# Designing a minibinder against a bacterial DUF3800 protein

The target is a bacterial protein containing a DUF3800 domain, a domain of unknown function, and the sequence used here may cover only part of the full protein. Its binding site is largely helical, with loops at the margins. Nonpolar and aromatic side chains lie there alongside both charged and neutral polar ones.

Target sequence: MGRLYLFADEAGDFAFTRGDNVPRYFILGTVVLESCDIGTELLALRRDMAWRKMPLGDYFHASTDKQSVRNEVFELLKSAKFQIHATIMEKSKAQPQVRESRERFYKYGWLYHFRHSQKHYLTAGEELHITAASVGTKKGQGAFTDAVNDVVQQTIGRRQWATSFWPSASDPCLQVADYCIWAIQRKWEREDARSYALIRDKVVHEYDMWAHGGKHYY

The starting design, an 87-residue minibinder: NGLKYELLGVTVKNRDDSKDPKTRVVYAEADFVATDPDGEEHYFYVPIKVVGGKVEVLKPSLPEVVSEAEAVAQVEKNKDAIVALVN

Folding the sequences together gives this model.
């Protein structure tokens, strides 16, 4: 009996309006690891990059990293074996009942995400450790962490599980998730699949939650 | 009406401090989706009070396509699952 490590991240925001700087989508994603060795490899790459005086930030963060940094991170990810799962929520299609609270919107996304994705990696009695990036202000984080815990408890059955919540800066495996979800966001928001193409073979499921509906509430 | 109903889960809103499961009061929301024959999904939730193994439906706020009688029926149909999920 083994343990799987899931690292979760999000892209987008909870602004339910149209605007040039407002993402159309909220994207939930998990990377599924049998071991966290890729995180160790990412740290080794970062030390090598520092030695070569590359323009590093405080941690790997796809949206703010320079392209030269992103190129090398994606080459590492391309060579590794892991699964990527994503659930895409087109915000303008969210019914009032769903978006009346940010926590309910978030919870429904994770509910569908875990229900839809788990069959691809929970095939026996595996233990599951889920680490998610912190969301919102410190005061609001409790409600989001409660939502994730509720969803995990209610969807994965009678297996051993644990959740952890800390910033992406604290965990290189969360930085792996950040890069993967950013690449997916680029494809959905910008029709820019260049980074997505490097990880496409690892994308097991990419679910447009409300594809069947045509109604936009704004 | 052709709607197919599914319990999505339960959201606990408040739990009293009682340590006795038979008397502990849980206020929660039972989350559902109703799918029409065209595949359109209608989300709704039903506020509930759970004491022991008993579920009381509180006043729901429903989409037009879901009647109060149907929402109450769905809570009753899923009573055992709802009680399990709040515990």
């Amino acid at each position: 009996m083994g343990r799987l490590y899931l690292f979760a991240d999000e892209a987008g925001d909870f602004a339910f309006t149209r605007g040039d700087n407002v993402p159309r989508y909220f994207i939930l994603g998990t990377v599924v690891l049998e071991s966290c060795d890729i995180g160790t490899e990412l740290l080794a790459l970062r030390r090598d990059m520092a030695w070569r005086k590359m323009p590093l930030g405080d941690y790997f963060h796809a949206s703010t990293d320079k392209q030269s940094v992103r190129n090398e991170v994606f080459e590492l990810l391309k060579s590794a074996k892991f699964q990527i799962h994503a659930t895409i929520m087109e915000k303008s299609k969210a019914q009032p009942q769903v978006r009346e609270s940010r926590e309910r919107f978030y919870k429904y996304g994770w509910l569908y995400h875990f229900r839809h994705s788990q069959k691809h990696y929970l095939t026996a009695g595996e233990e599951l450790h889920i680490t998610a990036a912190s969301v919102g202000t410190k005061k609001g984080q409790g409600a989001f962490t409660d939502a994730v815990n509720d969803v995990v408890q209610q969807t994965i059955g009678r297996r051993q599980w644990a959740t952890s919540f800390w910033p992406s800066a604290s965990d290189p495996c969360l930085q792996v998730a950040d890069y993967c979800i950013w690449a997916i966001q680029r494809k959905w928001e910008r029709e820019d699949a260049r980074s997505y193409a490097l990880i496409r073979d690892k994308v097991v499921h990419e679910y447009d939650m409300w594809a069947h509906g045509g109604k936009h509430y704004y | 009406n052709g709607l197919k109903y599914e319990l999505l889960g339960v959201t606990v809103k408040n739990r009293d401090d009682s340590k006795d499961p038979k008397t502990r009061v849980v206020y929660a929301e039972a989350d559902f989706v109703a799918t029409d024959p065209d595949g359109e999904e209608h989300y709704f939730y039903v506020p509930i009070k759970v004491v022991g193994g008993k579920v009381e439906v509180l006043k729901p706020s429903l989409p037009e396509v879901v009647s109060e009688a149907e929402a109450v029926a769905q809570v009753e149909k899923n009573k055992d699952a709802i009680v399990a999920l709040v515990n």

All structures here are predicted, and every binding outcome is computed from them rather than measured. Each step makes one or more replacements in the baseline, the best design so far.

The starting binder meets the target mainly through three strands. On the first, E6 forms a salt bridge with the target's R115, L8 rests against L111 and Y112, and T11 hydrogen-bonds to K107. On the second, E29 and D31 both pair with the target's R104. On the third, Y43 lies against the target's V98, Y108, Y112 and W210, while Y45 hydrogen-bonds to E100.

## The C-terminus and the first strand

The first step, N87K, leaves predicted affinity about where it was. The binder's terminal asparagine only grazes the target's Q153, and the lysine finds no lasting partner. Little is lost or gained, and the starting design remains the baseline.

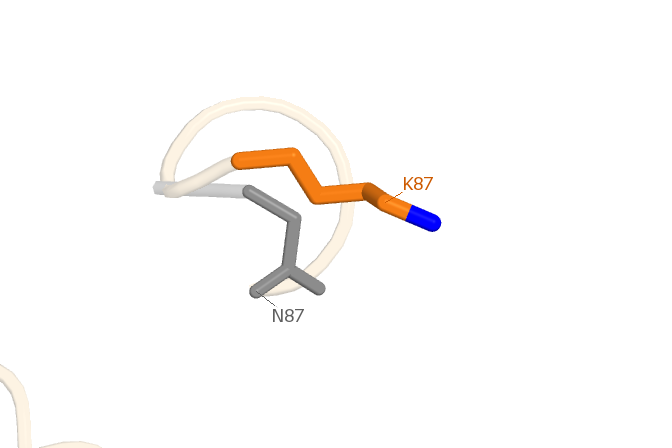
N87K, with the old side chain in gray and the new one in orange; target residues, blue in these close-ups, are too distant to appear here. In every panel, a dashed line is a polar contact in that particular model; the discussion ignores those that don't recur across predictions.

Given G9L, the model expects greatly improved binding. Glycine, which has no side chain, makes only glancing contact with the target's Q154 from this position in the first strand. Leucine reaches the target's K107, L111, V151 and Q154. The likely explanation is that it fills an empty space, burying nonpolar surface against the leucine and valine and against the hydrocarbon portions of the two polar side chains. G9L enters the baseline.

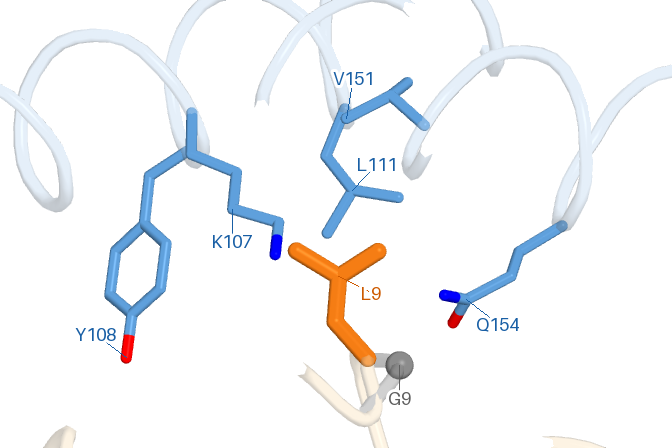
G9L among the target's K107, Y108, L111, V151 and Q154.

## The second strand and the periphery

With E29R, the binder is predicted to hold the target far more loosely. The glutamate in the second strand forms a salt bridge with the target's R104, whereas arginine brings a positive charge close to that same residue. It does find a new salt bridge with the target's E100, but this apparently cannot repay the exchange of attraction for repulsion. The binder's L9 also loses contact with V151. The baseline keeps E29.

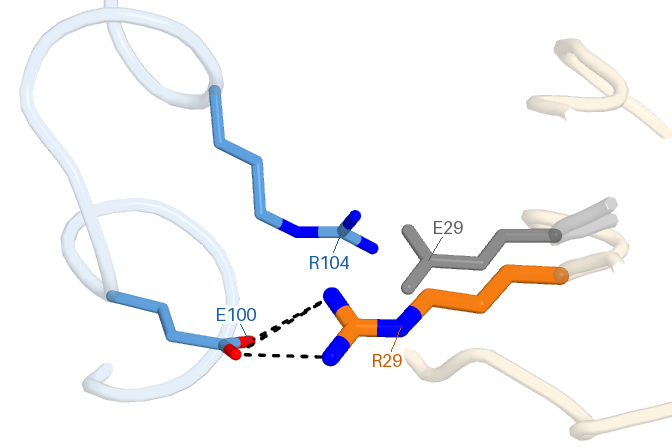
E29R beside the target's E100 and R104.

If N1D is introduced, binding is expected to stay about the same. Neither asparagine nor aspartate at the binder's N-terminus makes a stable contact with the target, so the added charge has no evident partner. The replacement is not kept.

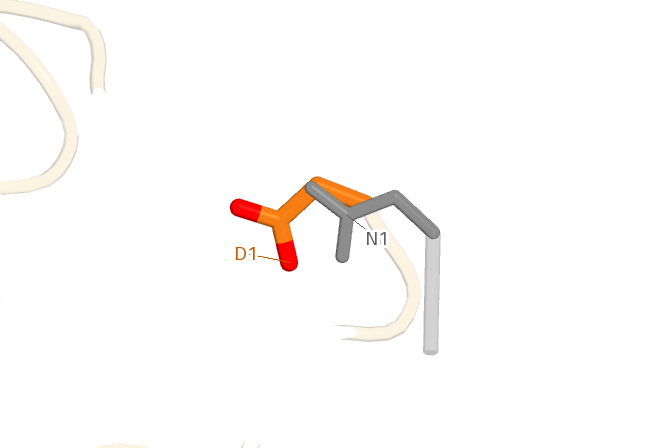
N1D, with no target residue near enough to be drawn.

Against the baseline, the combination of L58T and S67K binds equally well in the prediction. Position 58 lies in the fourth strand and position 67 in a loop, and neither engages the target before or after. Elsewhere, the binder's D31 gains a salt bridge with K107 and L62 a backbone hydrogen bond with Q97. New contacts in a modelled structure thus need not mean a better design, and the baseline stands.

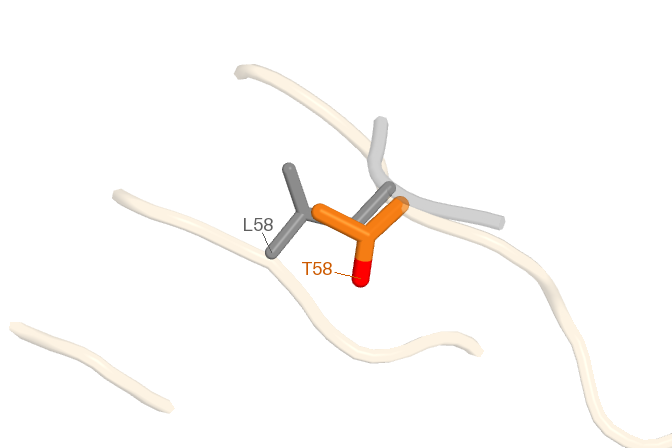
L58T, with no target residue within drawing range.

## The third strand and the Q154 contacts

Replacing Y43 and L85 together, as Y43R and L85V, diminishes computed affinity. In the third strand, arginine preserves the tyrosine's backbone hydrogen bond with the target's Q95 and its packing against V98, Y108 and Y112, but hydrogen-bonds to Y112 instead of W210. In the binder's helix, valine touches the target's Q154 as leucine did. The binder's E41 loses its backbone bond to Q95, while D31 again reaches K107. A charge may be poorly suited to the largely nonpolar surroundings of position 43, although the effects of the two replacements cannot be separated. Neither is retained.

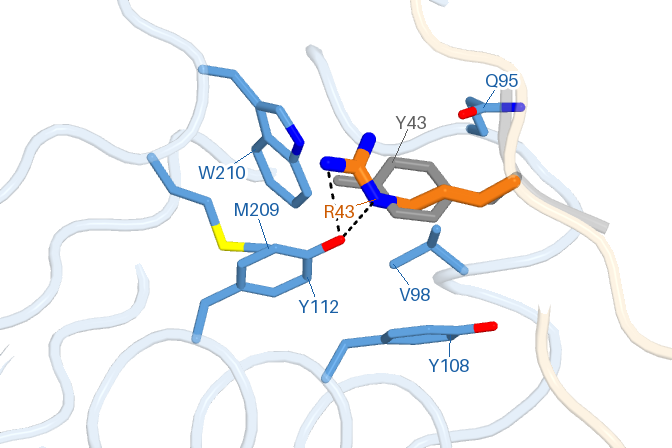
Y43R near the target's Q95, V98, Y108, Y112 and W210.

For V10K, the model expects essentially unaltered binding. This first-strand position hydrogen-bonds to the target's Q154 through its backbone, which lysine can do as well as valine. That probably explains the tolerance of so different a side chain. A few contacts shift elsewhere, including the loss of L9's packing against Q154, and the baseline is unchanged.

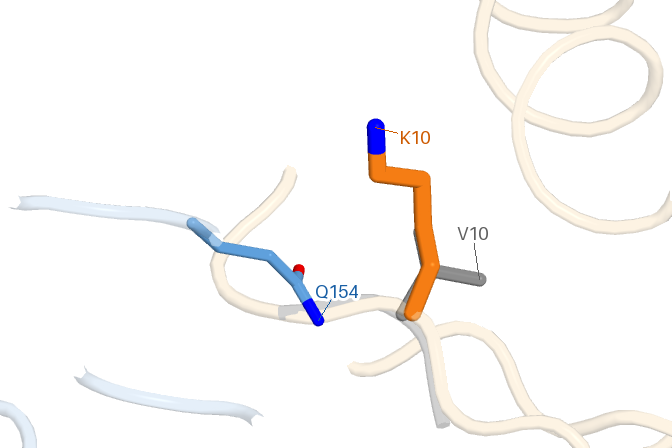
V10K next to the target's Q154.

The binder carrying F44L is predicted to bind much more loosely. The phenylalanine, in the third strand, only brushes the target's Y108, and leucine makes no stable contact, so the direct contacts do not explain the size of the loss. The neighbors rearrange, however: the binder's Y43 loses its backbone bond to Q95 and its packing against Y112, and L9 leaves Q154, although other contacts form. F44 may support the binder's own fold and so position the strand. It stays in the baseline.

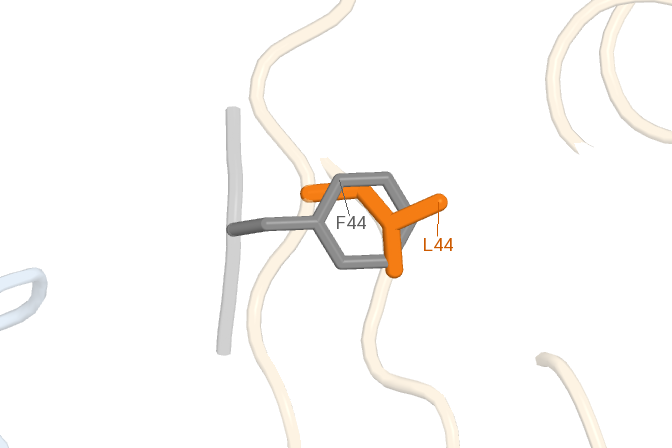
F44L, shown without target residues because none is close enough.

## Side chains across the three strands

If L9S is introduced, predicted binding weakens sharply. Where leucine packs against the target's K107, L111, V151 and Q154, the small, polar serine only skims K107 and Q154. Glycine and serine both fare much worse than leucine, which supports the inference that this position needs nonpolar bulk. L9 is retained.

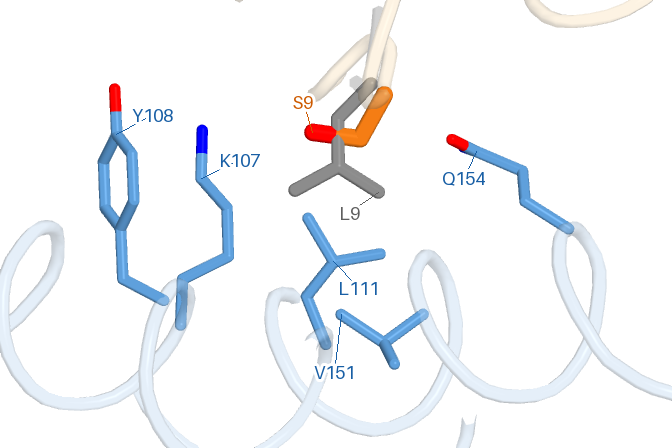
L9S facing the target's K107, Y108, L111, V151 and Q154.

Relative to the baseline, E29W with H42Y binds far worse in the model. Tryptophan lies against the target's R104 but cannot reproduce the glutamate's salt bridge. In the third strand, tyrosine at position 42 has only marginal contact with the target's Q95, as histidine did. The binder's L9 also loses its packing against V151 and Q154. The pair is set aside.

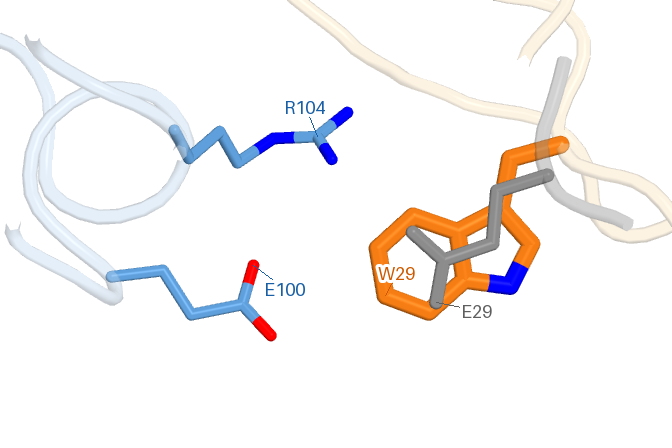
E29W near the target's E100 and R104.

E29W alone also lowers predicted affinity, though less severely. Again the ring packs against the target's R104 in place of the salt bridge, and again L9 withdraws from V151 and Q154. An aromatic ring can interact favorably with arginine, but here it seems a poor substitute for an opposite charge. Comparison with the previous step suggests that H42Y adds a cost of its own in that combination, which its faint contact does not explain. The baseline is unchanged.

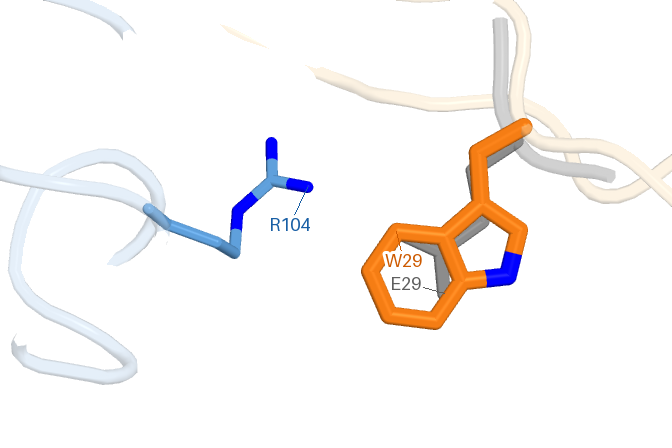
E29W against the target's R104.

Given H42S and Y43K together, the model expects diminished binding. Serine, like histidine, scarcely reaches the target's Q95. Lysine keeps the backbone bond to Q95 and the packing against V98, Y108 and Y112, but lacks the tyrosine's hydrogen bond to W210. Elsewhere, the binder's D31 gains K107 and L9 loses V151. The result resembles that with arginine at position 43, although each positive residue is accompanied by another replacement and neither can be blamed alone. Both changes are dropped.

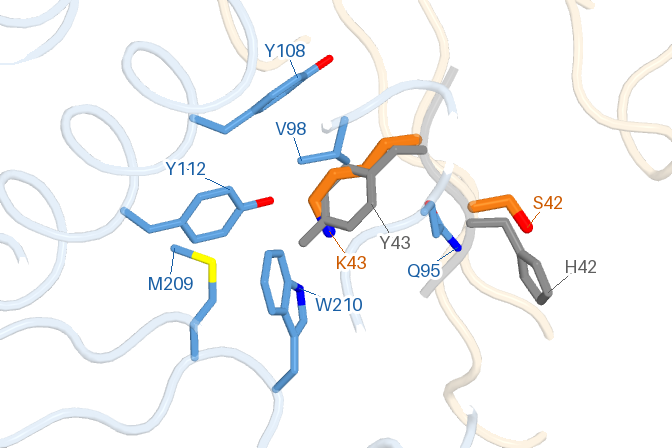
Y43K and H42S, with the target's Q95, V98, Y108, Y112 and W210.

With E6P, the binder is expected to attach more loosely. The glutamate's salt bridge with the target's R115 disappears, and proline makes no stable contact in its place. Proline also lacks a backbone amide hydrogen and tends to distort strands, which may be why L9, further along the first strand, loses V151 and Q154. Either effect could contribute, and E6 is kept.

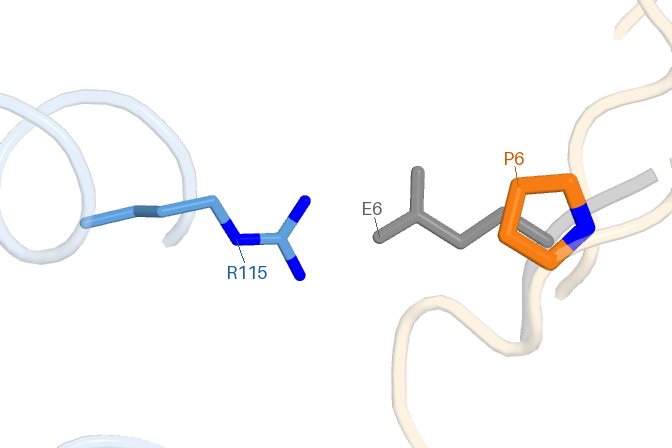
E6P opposite the target's R115.

## Around the target's K107, Y112 and R104

If T11S is introduced, binding is predicted to improve. Serine keeps the threonine's hydroxyl and its hydrogen bond with the target's K107, giving up only a methyl group. Elsewhere, the binder's D31 forms a salt bridge with K107 and S61 a hydrogen bond with E100. Against these gains, K13 approaches the like-charged K107, L9 loses L111, and Y43 loses Y108 and W210. The smaller side chain may let the binder settle differently, but these mixed changes offer no clear explanation. T11S joins G9L in the baseline.

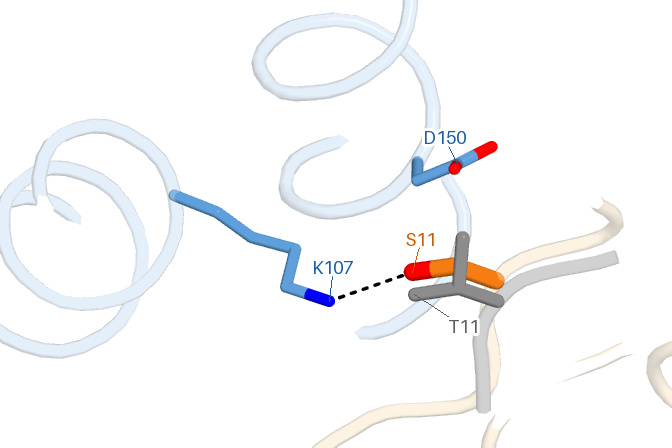
T11S beside the target's K107 and D150.

Compared with this new baseline, Y43I with P47K binds better in the prediction. The tyrosine at this stage packs against the target's Q95, V98 and Y112. Isoleucine packs against V98, Y108 and Y112, and the backbone hydrogen bond moves from Q95 to Q97. Position 47, also in the third strand, has no stable target contact as either proline or lysine. The binder's L8 and E41 gain contacts with Y112 and H42 hydrogen-bonds to Q95, while S11 loses its bond to K107 and E41 its backbone bond to Q95.

A branched nonpolar side chain plausibly suits this patch, but removing a proline could also benefit the strand, so the gain belongs to the pair. Both replacements are carried forward.

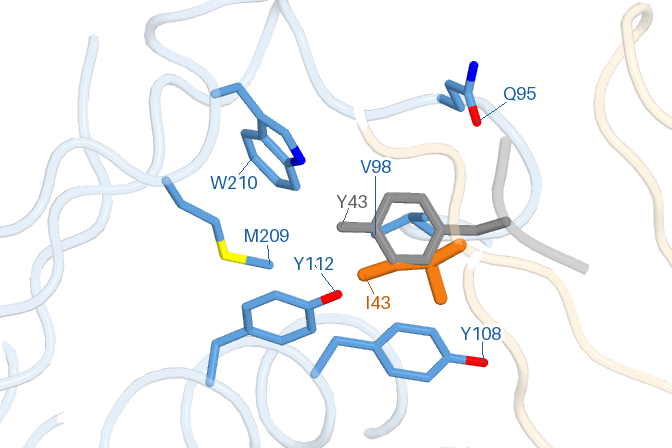
Y43I among the target's Q95, V98, Y108, Y112 and W210.

Under E29Q, computed affinity falls steeply. Glutamine is nearly the size and shape of glutamate but uncharged, and the salt bridge with the target's R104 fades to a marginal contact. The binder's D31 also loses K107 and L9 loses V151, and the return of the bond between S11 and K107 does not make up for this. Arginine, tryptophan and glutamine all fare worse at position 29, which points to the negative charge as the important property. E29 stays.

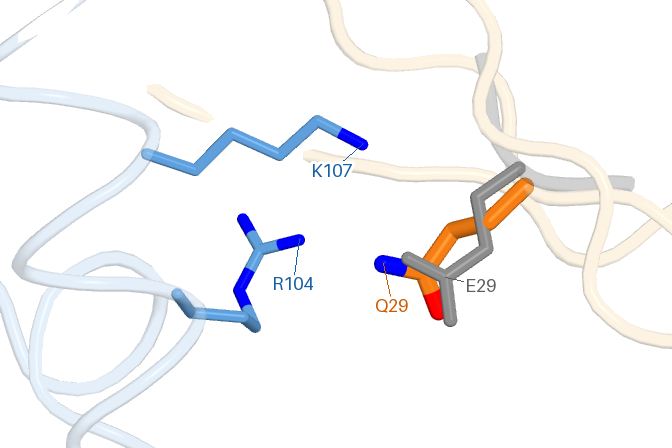
E29Q near the target's R104 and K107.

## The complete interface

The best design overall carries G9L, T11S, Y43I and P47K. It is predicted to bind far better than the starting design, and its interface is modelled with confidence.

Its sequence: NGLKYELLLVSVKNRDDSKDPKTRVVYAEADFVATDPDGEEHIFYVKIKVVGGKVEVLKPSLPEVVSEAEAVAQVEKNKDAIVALVN

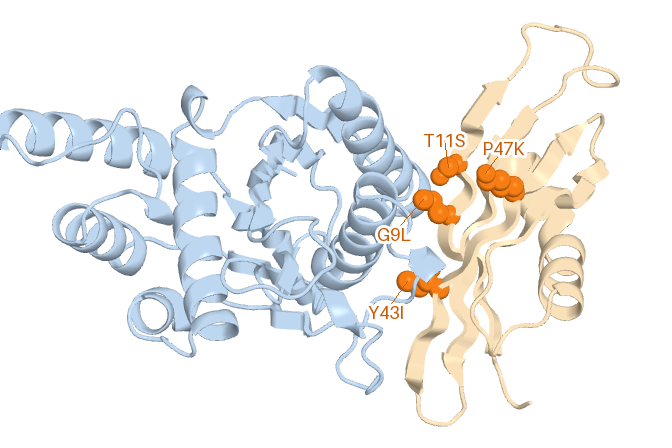
The final complex, with the target in pale blue, the binder in pale orange and the side chains that differ from the start as orange spheres.

The predictions favor a binder that combines nonpolar packing with acidic partners for the target's basic residues. Position 9 needs a bulky nonpolar side chain such as leucine, which finally lies against the target's K107, D150, V151 and Q154, while the neighboring L8 covers L111 and Y112. Glutamate is favored at position 29 for R104 and at position 6 for R115. D31 pairs with R104 and K107, and Y45 contacts E100 and R104, though neither binder residue is varied here.

At position 43, the predictions favor isoleucine against the target's V98, Y108 and Y112, at least in company with K47. Serine is preferred to threonine at position 11, and phenylalanine is worth keeping at position 44 despite its minimal contact. The termini and positions 10, 58 and 67 tolerate the replacements tried, without predicted benefit.

The changes to avoid are glycine or serine at position 9, loss or reversal of the charge at position 29, proline at position 6 and leucine at position 44. On the less certain evidence of paired replacements, the predictions also disfavor a positive charge at position 43.